# Minibinder design review: Derepression protein from Salmonella enterica

Target sequence: MANRKPRHTHADAQRIHTHTEIDRRLFRAERLVRCMYFEAISDSSPVAELCMSSVLSYLADDLRDLRKLTEKSRQ

Starting binder sequence: MSKVSKALIEVKLSGLNHLMASASNEKELEKHVISAIKKVSKKYGLSEKELKEVFRKASAFLELDLDQNN

Structure prediction before any mutation:
Amino acid sequence: MANRKPRHTHADAQRIHTHTEIDRRLFRAERLVRCMYFEAISDSSPVAELCMSSVLSYLADDLRDLRKLTEKSRQ
Amino acid sequence: MSKVSKALIEVKLSGLNHLMASASNEKELEKHVISAIKKVSKKYGLSEKELKEVFRKASAFLELDLDQNN
């Protein structure tokens, strides 16, 4: 008993970190999509014209990373 | 293009870039956007009325509850 640390402490920390990363990426993705939606339905969309491809490229990468995080949390 | 429109575009872009670079929650985004609004207010010499319009429109765009006197 005296010389062994519980392994579940490390697993718990990894699970908490994974959940935190999932929450952070969901917040960003949702907000970015809503921002671009507002621009897309506006009569004038100078922000969308400047950054649509950059935002969509970021979202694709972020969602791919998010998918990998959810696969990891099931294992 | 009016100075209000230029200021608003800058704030919107600043908010989007912050989201992509570092924002982890709504409070962090809000703090950044308020700072960005203060910067464009000084840069373009916005009046109080113009500043309120930038706050209102930036809040709507980023879905934030920014400090705005009713």

All structures and binding effects described here were computed rather than measured, and should be read as predictions.

## 1. Leu62 to Glu

The starting binder was the first template, meaning the best design so far. Glu replaced its Leu62, in helix 3, which made a backbone hydrogen bond to target Arg31. The mutant was predicted to lower affinity and was set aside. It could not be placed reliably on the target, so contacts offered no explanation.

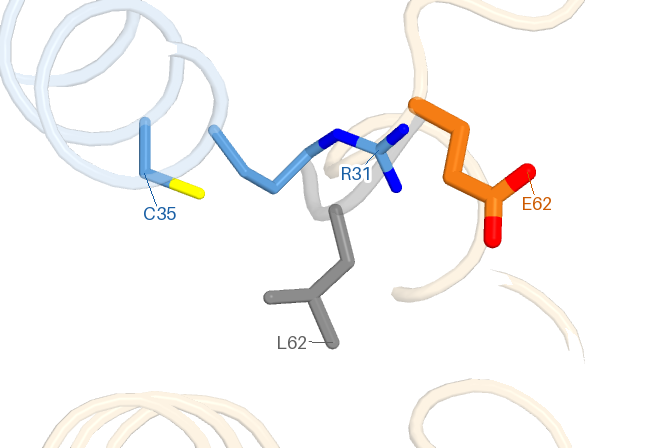
Leu62 to Glu overlaid on the template's pose, with the old side chain gray, the new one orange and target Arg31 and Cys35 blue. Here and below, any dashes link polar atoms that lie close in one sampled model; the discussion ignores those that don't recur across predictions.

## 2. Met20 to Ile

Ile replaced binder Met20, which lay in helix 1 against target Leu32, Val55 and Tyr58. Affinity was estimated to be far below the template's, and Met stayed. No dependable binding geometry emerged. The shorter, branched Ile may have fitted this hydrophobic patch less well than flexible Met.

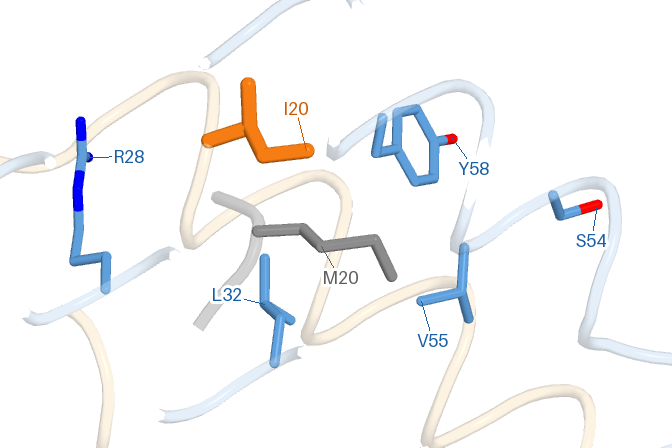
Met20 to Ile, with target Arg28, Leu32, Ser54, Val55 and Tyr58.

## 3. Met20 to Asn

The same Met20, resting on target Leu32, Val55 and Tyr58, became Asn. Relative to the template, the predicted interaction was much weaker, so Met was again retained. The modelled placement was uncertain, but a short polar amide would plausibly make a poor partner for these largely nonpolar residues.

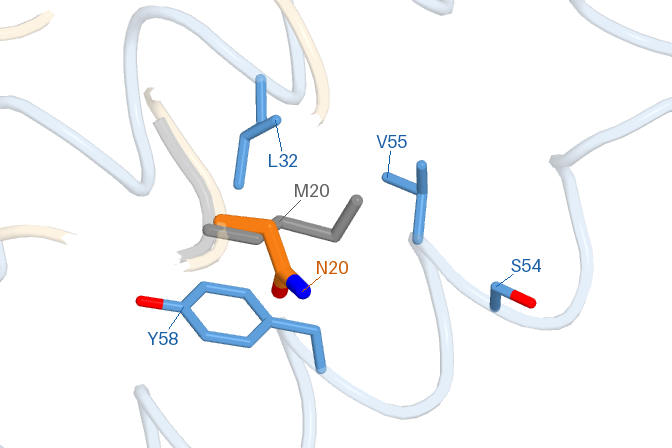
Met20 to Asn overlaid on the template's pose, with target Leu32, Ser54, Val55 and Tyr58.

## 4. Asn25 to Asp

Binder loop residue Asn25, which only grazed target Phe27, became Asp. The mutant was expected to bind about as well as before and was not adopted. Asp remained just as peripheral, while binder Ser24 lost contact with target Arg24. The added charge probably lay too far out to matter.

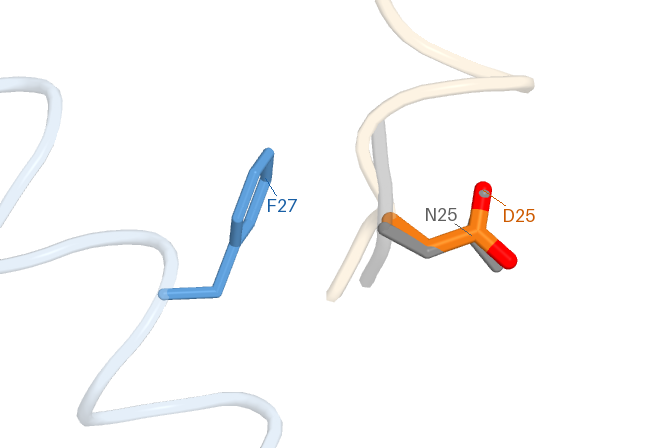
Asn25 to Asp beside target Phe27.

## 5. Lys12 to Gln

Gln replaced binder Lys12, a helix 1 residue that formed a salt bridge with target Glu39 and leaned on Val47. This made predicted binding far weaker, and Lys stayed. No reliable complex was obtained. Neutral Gln cannot form a salt bridge, suggesting that positive charge mattered here.

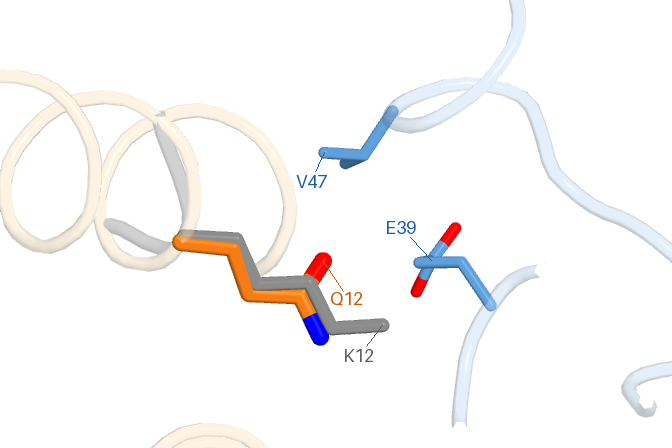
Lys12 to Gln overlaid on the template's pose, with target Glu39 and Val47.

## 6. Ser24 to Glu

Binder Ser24, a loop residue touching target Arg24, became Glu. The mutant was predicted to preserve affinity, leaving the template unchanged. Glu kept the contact and added a salt bridge to Arg24. Binder Leu13 and Leu19 reached target Cys51 and Arg28, respectively, while binder Glu63 left target Phe38. Competition from water may have limited the new ion pair's value.

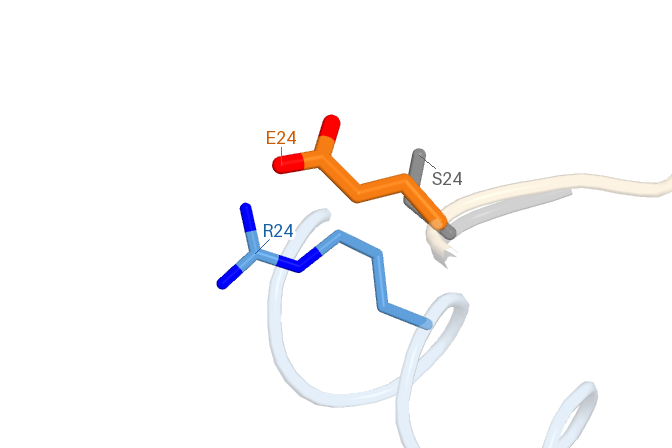
Ser24 to Glu beside target Arg24.

## 7. Ala23 to Ile

Ile replaced binder Ala23, a loop residue that brushed target Arg24, Phe27 and Arg28. Estimated affinity fell below the template's, so Ala remained. The mutant had no trustworthy placement, although a bulky, branched side chain might have crowded the loop against the target.

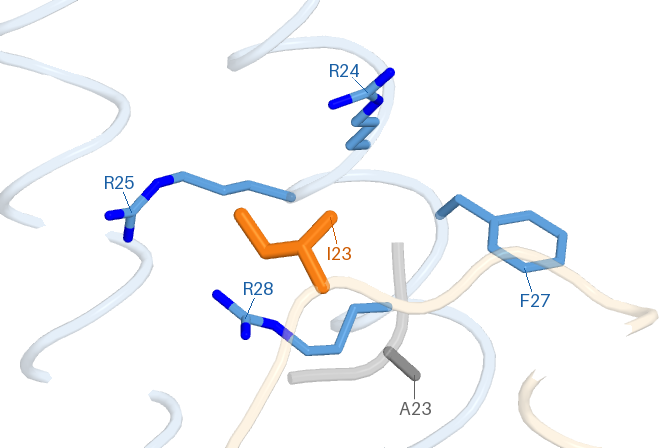
Ala23 to Ile, with target Arg24, Arg25, Phe27 and Arg28.

## 8. Leu64 to Lys

Binder Leu64, in the loop after helix 3 and only just reaching target Arg31, became Lys. The modelled interaction was far weaker than the template's, and the replacement was dropped. Its binding geometry was unresolved. Repulsion between Lys and Arg31 was one possible cause.

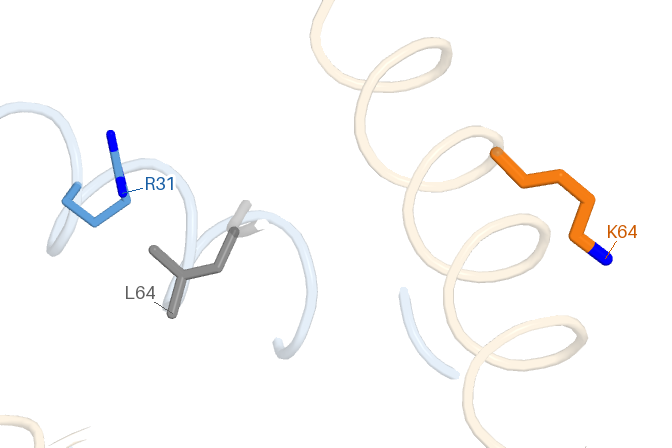
Leu64 to Lys overlaid on the template's pose, with target Arg31.

## 9. Glu63 to Gly

Gly replaced binder Glu63, a loop residue that lay against target Arg34 and Phe38 and formed a salt bridge with Arg34. The binder ended up with much better predicted binding, and this mutant became the template.

Gly63 traded those contacts for a backbone hydrogen bond to target Arg31. Binder Glu26 gained a salt bridge to the same arginine, while binder Ile9 and Leu62 met target Val47 and Cys35, respectively. Glycine's backbone freedom probably allowed a closer overall fit that outweighed the lost ion pair.

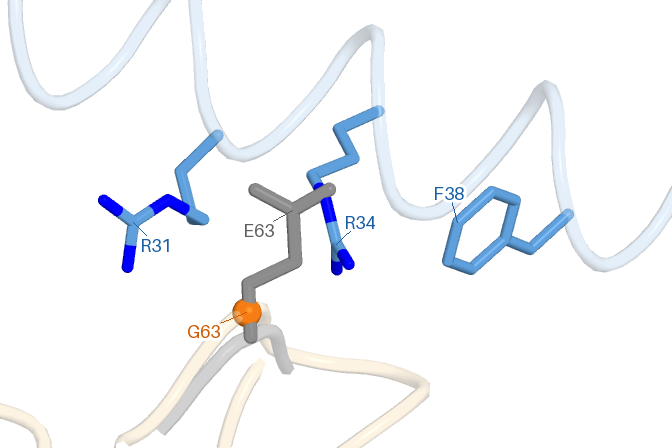
Glu63 to Gly, with target Arg31, Arg34 and Phe38.

## 10. Leu16 to Ile

Binder Leu16, in helix 1 and now touching target Cys35 and Met36, became Ile. The replacement made computed binding far stronger and joined Gly63 in the template.

Ile16 contacted target Leu32, Cys35 and Cys51. Binder Leu13 gained target Leu50 and Cys51, and binder Phe61 gained target Phe38, although binder Leu62 left Cys35. Since Leu and Ile are the same size, shape was the likely cause: branching nearer the backbone may have seated the helix more snugly.

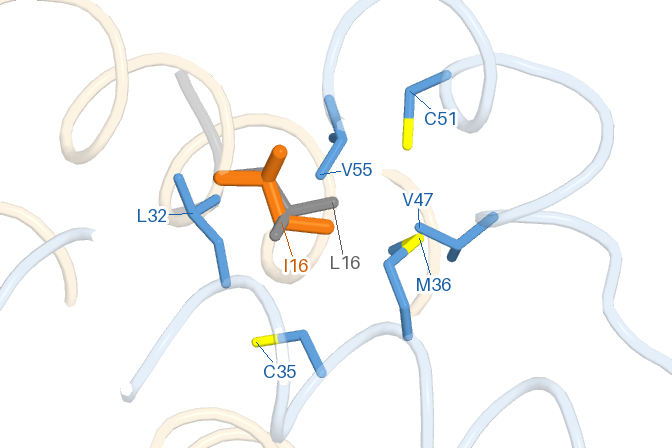
Leu16 to Ile, with target Leu32, Cys35, Met36, Val47, Cys51 and Val55.

## 11. Leu62 to Arg

Arg replaced binder Leu62, which still made its backbone hydrogen bond to target Arg31. The mutant was predicted to lower affinity sharply and was discarded. Arg62 held no consistent target contact. Binder Ile16 lost target Leu32 and Cys35, and binder Leu13 lost Cys51, though binder Lys12 gained packing against target Glu39. Positive charge near the target's arginines may have unsettled the wider interface.

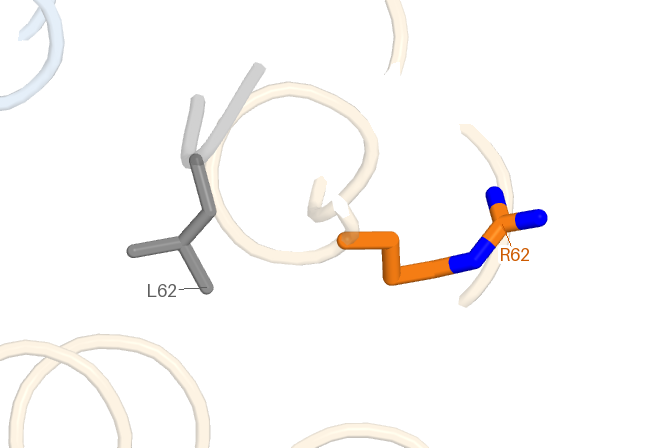
Leu62 to Arg, with the template overlaid on the mutant's pose and no target residue near enough to draw.

## 12. Leu62 to Glu

Glu again replaced binder Leu62, the backbone partner of target Arg31, this time alongside Ile16 and Gly63. Affinity was estimated to be lower than the template's, so Leu stayed. Glu62 kept the hydrogen bond and binder Glu26 gained packing against Arg31, but binder Gly63 lost its bond there and Ile16 left target Cys35. With both charges disfavored, Leu's nonpolar character probably helped position this segment.

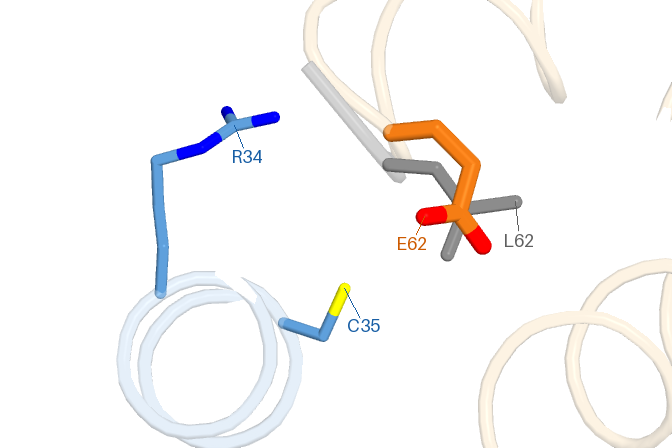
Leu62 to Glu, with target Arg34 and Cys35.

## 13. Phe61 to Tyr

Binder Phe61, in helix 3 against target Cys35, Phe38 and Glu39, became Tyr. The predicted interaction was neither clearly stronger nor weaker, and the template kept Phe. Tyr preserved the packing and added a hydrogen bond to target Glu39 and a backbone one to Arg34. The ring apparently did most of the work, with the new bonds perhaps only replacing bonds to water.

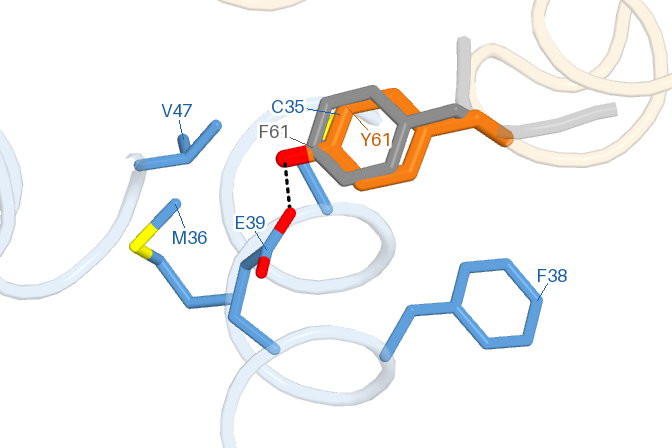
Phe61 to Tyr, with target Cys35, Met36, Phe38, Glu39 and Val47.

## 14. Ile16 to Met

Met replaced binder Ile16, which sat against target Leu32, Cys35 and Cys51. The mutant was expected to bind far worse, and Ile was retained. Met kept those partners and added target Met36 and Val47, while binder Leu62 regained Cys35. The contacts therefore did not explain the decline, though ordering a longer, flexible side chain may have been costly.

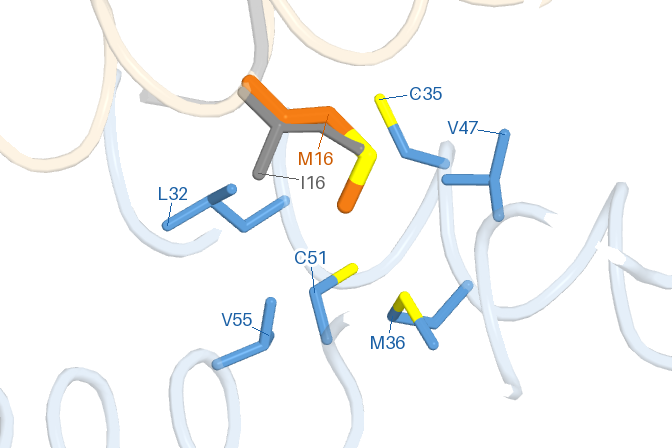
Ile16 to Met, with target Leu32, Cys35, Met36, Val47, Cys51 and Val55.

## 15. Ser22 to Gly

Binder Ser22, in the loop after helix 1 and in marginal contact with target Arg28, became Gly. This made predicted binding stronger, and Gly22 entered the template. Contacts were essentially unchanged and gave no clear reason. Gly may have eased the turn out of the helix.

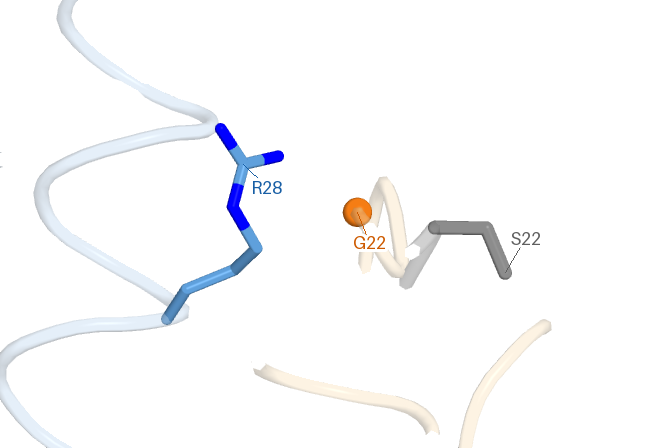
Ser22 to Gly beside target Arg28.

## 16. Met20 to Val

Val replaced binder Met20, which now touched target Leu32, Ser54, Val55 and Tyr58. The mutant was predicted to lower affinity and was not kept. Val reached only Leu32 and Tyr58, and binder Ile16 lost target Leu32. Like Ile and Asn, it probably lacked the length to span this patch.

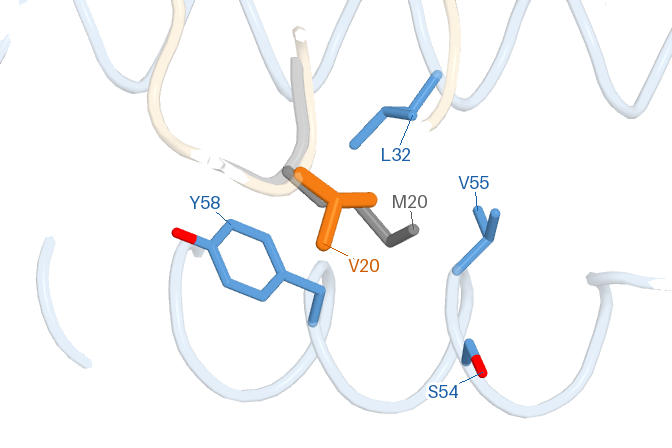
Met20 to Val, with target Leu32, Ser54, Val55 and Tyr58.

## Final design and target preferences

The best design combined Leu16 to Ile, Ser22 to Gly and Glu63 to Gly. It had a confidently modelled interface and was predicted to bind far better than the starting binder.

Final binder sequence: MSKVSKALIEVKLSGINHLMAGASNEKELEKHVISAIKKVSKKYGLSEKELKEVFRKASAFLGLDLDQNN

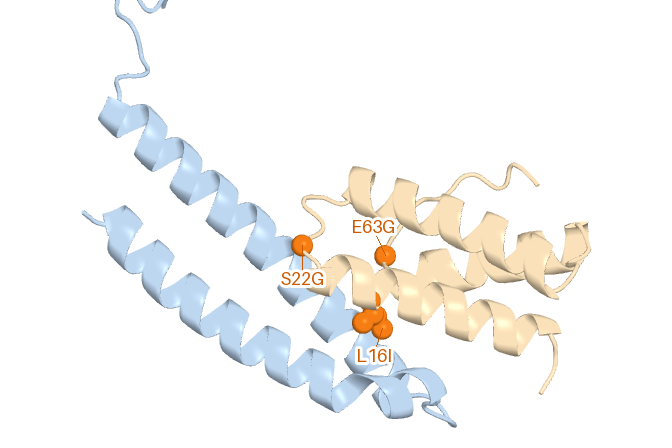
The final complex, with the target pale blue, the binder pale orange and side chains that differ from the start as orange spheres.

The predictions favored a hydrophobic face on binder helix 1, where Ile9, Leu13, Ile16, Leu19 and Met20 covered a target surface including Leu32, Cys35, Val47, Cys51 and Val55. Shape preferences were local: position 16 favored Ile over Leu or Met, whereas position 20 favored long, unbranched Met. Lys was preferred to Gln at position 12, although its salt bridge was absent from the final model.

Around target Arg31, the models favored a salt bridge from binder Glu26 and backbone hydrogen bonds from Leu62 and Gly63. Either Phe or Tyr at binder position 61 covered target Cys35, Phe38 and Glu39, and small residues suited loop positions 22 and 23.

The predictions argued against shorter side chains at binder position 20, bulk at 23, either charge at 62 and Lys at 64. Extra polar bonds from positions 24 and 61 brought no clear predicted gain. The preferred binder instead paired well-fitted hydrophobic side chains with glycines just beyond helices 1 and 3.